# Editing a minibinder against an aspartyl/asparaginyl beta-hydroxylase family protein

The target was an aspartyl/asparaginyl beta-hydroxylase family protein from Pseudomonadota.

Target sequence: MNMFMEQFEKAIRAHEGGKTFFDLERFPWVTEIETHWKGMRQELDRLLAAIDLLPGFEEIQSEQVELTKDKRWKIFPLYVYGNWMEGNGRRCPETVQALKKIPKLQAAMFSIMQGKKELPPHRGVFGGVLRYHLGLKVPTPASQCGICVGGDNAHWEEGKSLIFDDSHMHHAWNHSDEDRVVLFVDFTRPLSPNLSAINEKMIDSLSKSEFIENAALQWKKWEEKYGQALDQALSAQPLSQG

Starting binder sequence: GFNRDRLEELLQELIELVKDSKDPDIRKLLKIFKKILEMVKNGASEDEISKVFNPDDNSKLFFFLLFYR

All structures and changes in binding were computational predictions, and none was checked by experiment.

## 1. R69K

The R69K variant scored level with the starting design, which remained the current lead. At the binder's C-terminus, arginine had only grazed target E210, whereas K69 hydrogen-bonded to it through its backbone. Binder L61 also reached target V125. The edit kept the positive charge, and the new contacts brought no evident benefit.

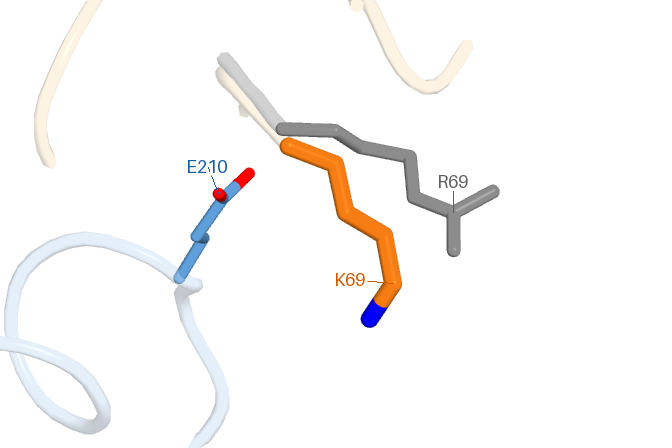
R69K beside target E210, with the old side chain in gray, the new one in orange and target residues in blue. Dashes in these pictures mark polar contacts in a single prediction; the text counts only contacts that most of the models share.

## 2. L10H+L17A+I32D+F67S

This variant scored far below the current lead, and no reliable binding geometry emerged. Binder L10 and L17 had flanked target K201 from helix 1, while I32 in helix 2 had covered target M1, F4 and Q7. F67 had been marginal. Losing so much hydrophobic surface, and placing a carboxylate near target F4, probably undermined the interface, although no edit could be singled out.

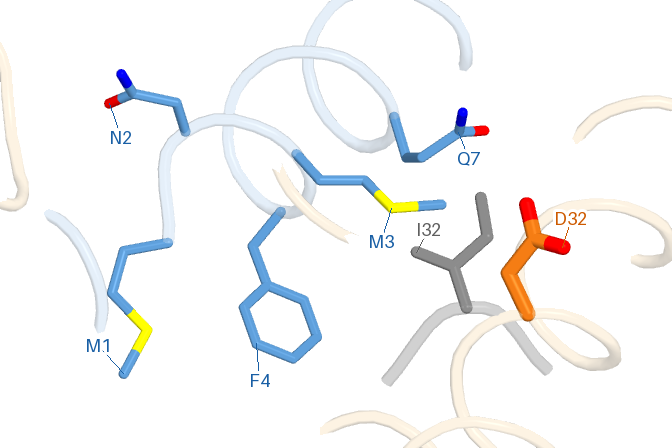
I32D with target M1, N2, M3, F4 and Q7.

## 3. E13D+N58R+S59G+R69K

Together, these edits scored above the current lead and were carried forward. In binder helix 4, N58 had scarcely reached target R123. R58 lay against target M5 and R123, formed a salt bridge with target E9 and hydrogen-bonded to the backbone of target G124, despite the like charge on R123. Binder D13 kept the salt bridge to target K201, K69 rested against target E210, and G59 stayed peripheral. The reach of arginine plausibly helped, but its contribution was not isolated.

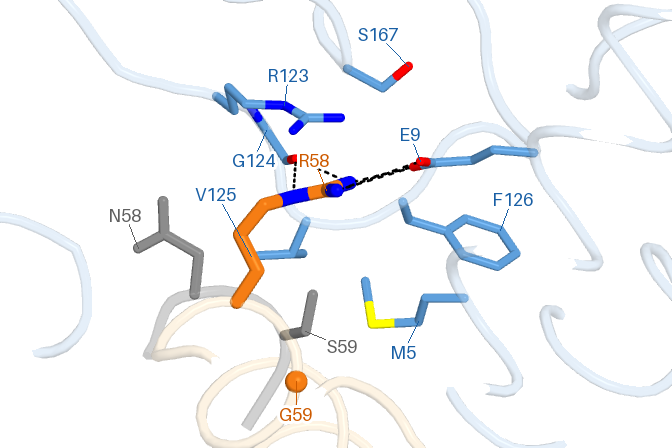
N58R and S59G near target M5, E9, R123 and G124.

## 4. L10M+I32N+F53M+F62Y

The variant fell far below the current lead and could not be placed on the target with confidence. Binder I32, F53 and F62 had all contacted target F4, and L10 had met target K201 and S205. The amide of N32 and the hydroxyl of Y62 may have been poorly suited to the largely nonpolar patch around F4, but no contacts were available to test this.

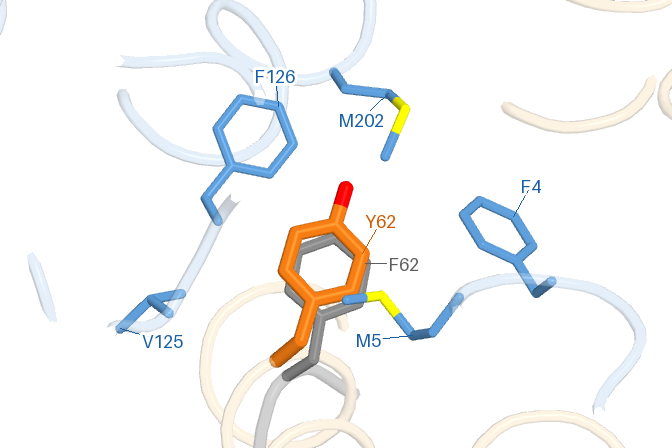
F62Y among target F4, M5, V125, F126 and M202.

## 5. I26A

I26A scored below the current lead. In binder helix 2, isoleucine had spanned target N194 and L195, whereas alanine reached only N194. Binder D25 and K28 also lost contacts with target Q7. A methyl group was probably too small to cover target L195 and hold this helix in place.

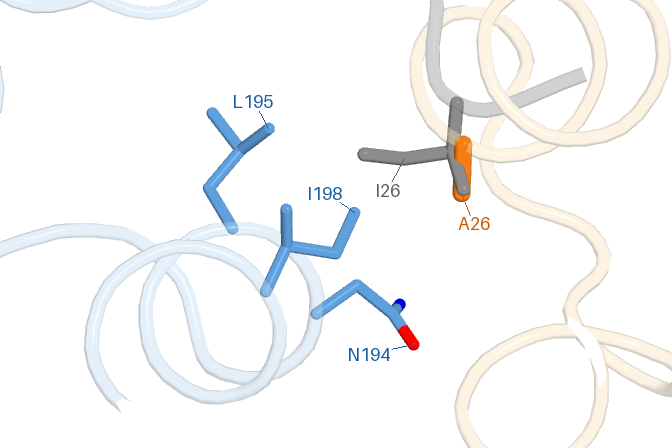
I26A beside target N194, L195 and I198.

## 6. L11M

With L11M, the binder scored above the current lead, and the edit was retained. Neither side chain at this helix 1 position made a persistent target contact, and binder F62 lost its contact with target F4. The contacts did not explain the gain, which may have reflected packing within the binder.

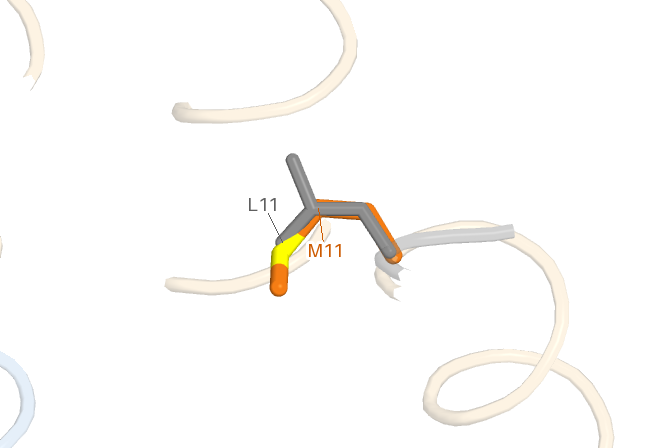
L11M, with no target residue close enough to be drawn.

## 7. L29M

L29M scored below the current lead. Leucine in binder helix 2 had nestled against target F4, Q7 and F8. Methionine kept these partners and added target I198, but the backbone hydrogen bond from binder D25 to target Q7 disappeared. The compact, branched leucine may have fitted this site better than a longer, more flexible chain.

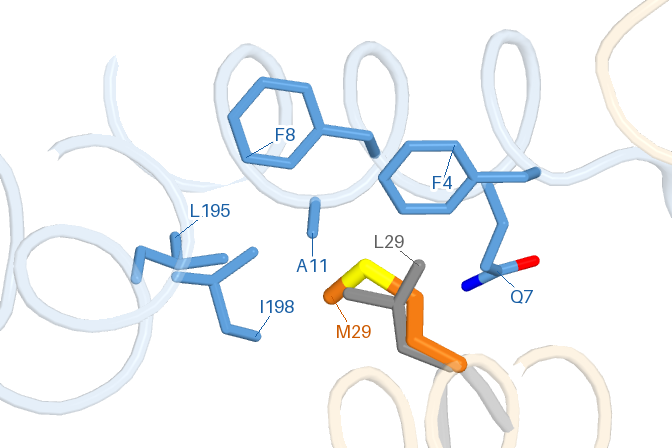
L29M among target F4, Q7, F8 and I198.

## 8. N54S+P55S+D56S+L61I

This combination scored above the current lead and replaced it. In the loop before binder helix 4, N54 and P55 had touched target M5 and M3, respectively. S54 kept the M5 contact and hydrogen-bonded to target E6, which S55 also engaged through its side chain and backbone. S56 and I61 had little or no target contact.

Serine hydroxyls suit a carboxylate, and replacing proline frees a backbone NH. The new bonds to target E6 were therefore a plausible source of the gain, although the edits were not tested separately.

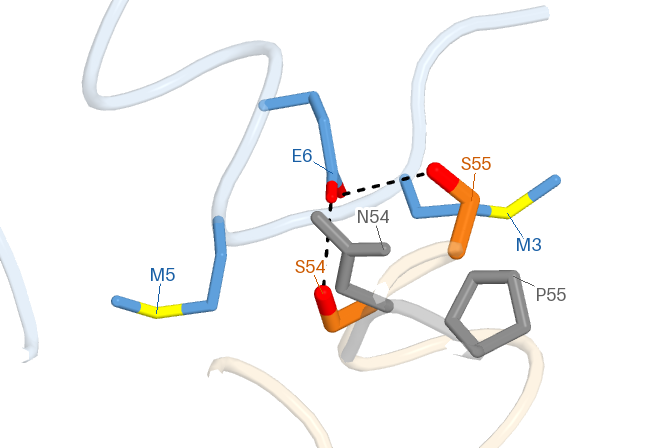
N54S and P55S beside target M3, M5 and E6.

## 9. L17F+I32W+F33W+F53S

The variant scored far below the current lead and yielded no dependable model of the complex. Binder I32, F33 and F53 had surrounded target F4, while L17 had lain against target A197 and K201. The tryptophans may have crowded the site around F4, and S53 removed a ring that had also covered target M5 and M202.

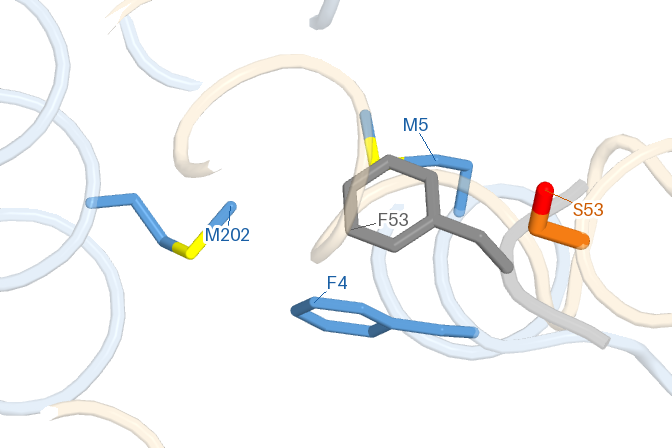
F53S, overlaid on the earlier design's pose, with target F4, M5 and M202.

## 10. D25E

D25E scored about the same as the current lead and was not adopted. In binder helix 2, the longer acid preserved the hydrogen bond to target Q7 but lost contact with target A11, which suggested a tolerant position.

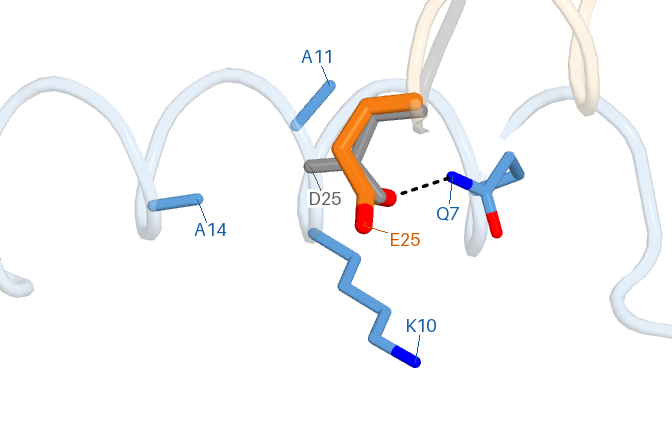
D25E near target Q7, K10, A11 and A14.

## 11. L17A+F53W+R58N+Y68K

These edits left the variant on a par with the current lead, which was kept. W53, in binder helix 3, preserved phenylalanine's contacts with target F4, M5 and M202, including the backbone hydrogen bonds. Binder A17 largely withdrew from target A197 and K201, N58 gave up the salt bridge to target E9, and K68 stayed marginal. The salt bridge between binder D13 and target K201 also vanished. Either the lost contacts mattered little or the larger ring compensated for them.

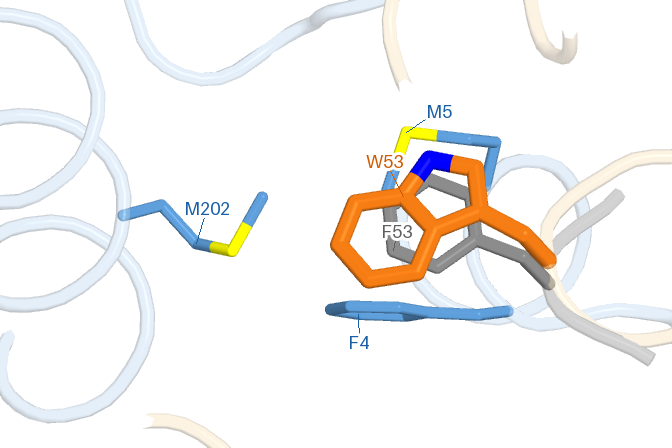
F53W against target F4, M5 and M202.

## 12. L10E+V18Y+F33V+F62M

The result was far below the current lead. Binder E10 exchanged leucine's packing against target K201, M202 and S205 for a salt bridge to K201. Binder V33 kept target F4 but lost I198, while Y18 added contacts with target N194. M62 retained all of phenylalanine's partners. The new polar contacts apparently did not make up for the hydrophobic coverage lost at binder positions 10 and 33.

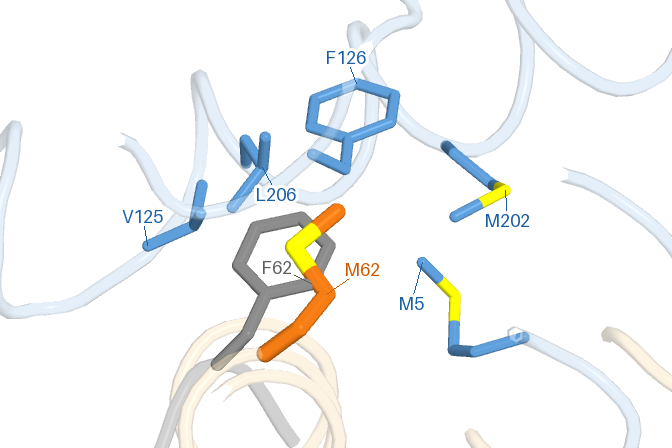
F62M among target M5, V125, F126, M202 and L206.

## 13. L65R

L65R scored neither clearly above nor below the current lead and was set aside. In binder helix 4, arginine leaned on target F211 as leucine had, presumably because its long side chain could cover the ring while leaving the charge exposed.

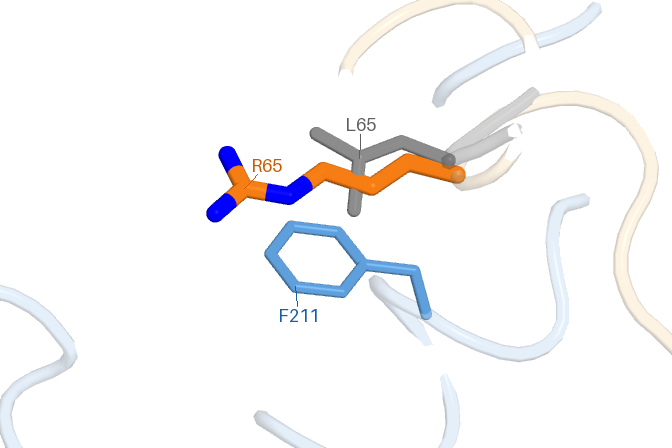
L65R beside target F211.

## 14. D13S+I32V+K51Y+L66F

This variant scored below the current lead. Binder S13 replaced the salt bridge to target K201 with a hydrogen bond, and V32 kept target F4 but lost M3 and Q7. Binder Y51 gained a contact with target M3, while F66 left target S205 and reached F126 and M202. Hydrogen bonds from binder S21 and D25 also disappeared. The added rings may have unsettled the fit or failed to offset the shorter side chains.

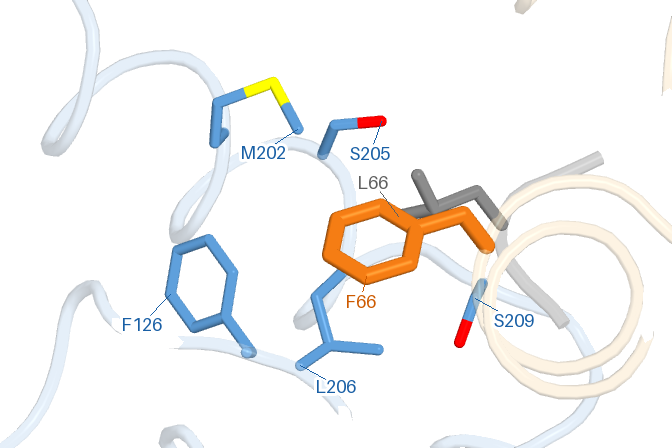
L66F among target F126, M202, S205 and L206.

## 15. D25L+K51H+S55G+L65F

The variant matched the current lead without displacing it. Binder L25 touched target A11 but could not hydrogen-bond to target Q7. G55 kept only the backbone bond to target E6, H51 remained marginal, and F65 took over leucine's contact with target F211. The side-chain hydrogen bonds at binder positions 25 and 55 thus appeared dispensable in this combination.

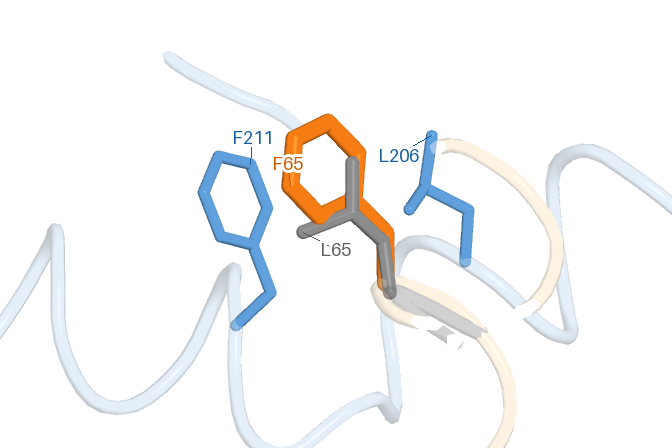
L65F beside target L206 and F211.

## 16. L14W+F53M+R58Q+F67H

These edits scored below the current lead, and the binder shifted on the target. W14, in binder helix 1, kept leucine's contacts with target F4, I198 and K201 and extended to M202, which M53 no longer reached. Binder Q58 and H67 made no lasting contact, and R6 and L10 lost their hold on target S205. The bulky tryptophan may have displaced helix 1, although it was never tested alone.

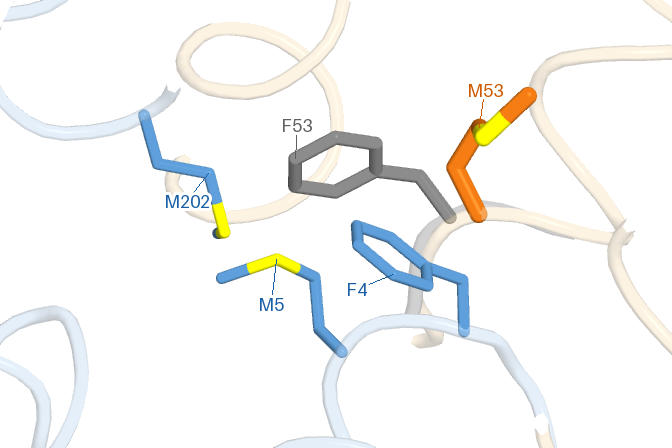
F53M near target F4, M5 and M202.

## 17. D25L+F53W+R58N+F62M

This set scored close to the current lead, which again stood. Binder W53 reproduced phenylalanine's contacts, and L25 lost the bond to target Q7. N58 lacked the salt bridge to target E9 but still bonded to the backbone of target G124. M62 covered target M5 and F126 while releasing V125 and L206. This tolerance suggested that F62M alone had not caused the drop in variant 12.

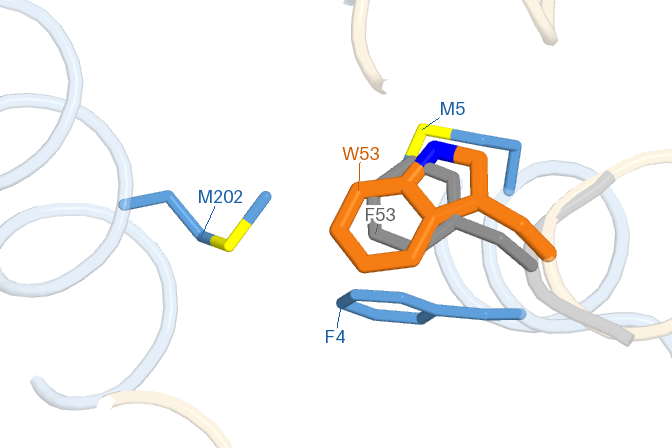
F53W with target F4, M5 and M202.

## 18. R6K+L17Q+I26G+L66P

The variant scored far below the current lead. Binder K6 lost arginine's hydrogen bonds to target S205, Q17 no longer reached target K201, and G26 lost both target N194 and L195. Binder P66 touched target S205 and S209 but abandoned L206. Glycine and proline tend to destabilize helices, and the loss at position 26 echoed I26A, so several edits probably contributed.

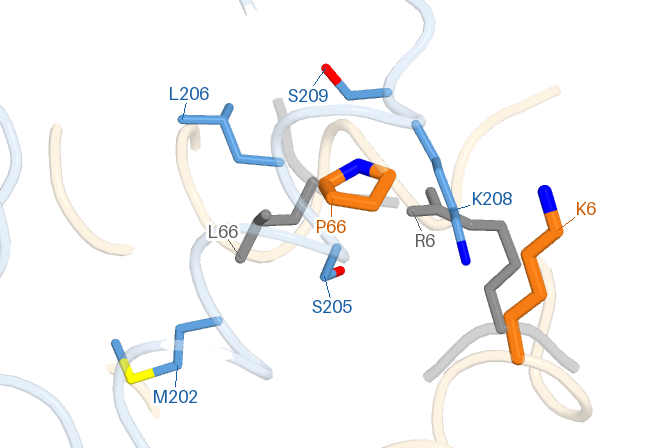
L66P and R6K near target M202, S205, L206 and S209.

## Final design and target preferences

Variant 8 was the best design and scored far above the start, with a confidently predicted interface. It carried L11M+E13D+N54S+P55S+D56S+N58R+S59G+L61I+R69K.

Final binder sequence: GFNRDRLEELMQDLIELVKDSKDPDIRKLLKIFKKILEMVKNGASEDEISKVFSSSDRGKIFFFLLFYK

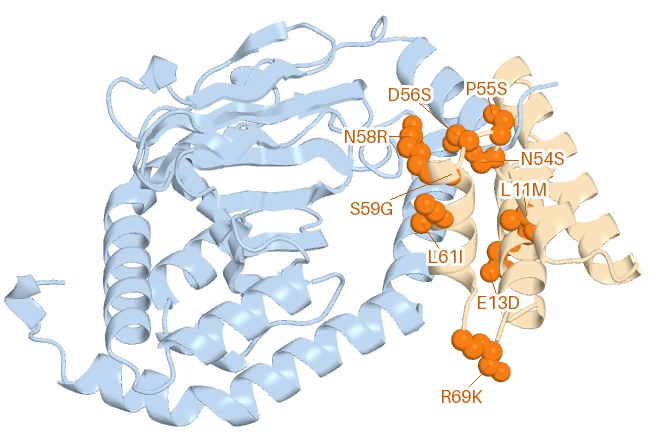
The final complex, with the target in pale blue, the binder in pale orange and side chains that differ from the start as orange spheres.

The predictions favored close-fitting hydrophobic coverage of target F4, M5, F8, L195, I198, M202 and L206. Single edits supported isoleucine over alanine at binder position 26 and leucine over methionine at 29. Evidence for keeping binder L10, L14, V18, I32, F33 and L66 came only from combined edits. Binder position 53 suited phenylalanine or tryptophan, with its backbone bonded to target F4 and M5, and position 62 accepted phenylalanine or methionine.

Around this core, the favored binder used R6 for target S205, D13 for target K201, S54 and S55 for target E6, and R58 for target E9, although asparagine at 58 was tolerated alongside W53. Binder M11 helped without touching the target, and positions 25, 65 and 69 were permissive. The predictions disfavored combinations that put polar residues or extra bulk into the hydrophobic core, shortened its side chains, or introduced proline or glycine at helical contact positions.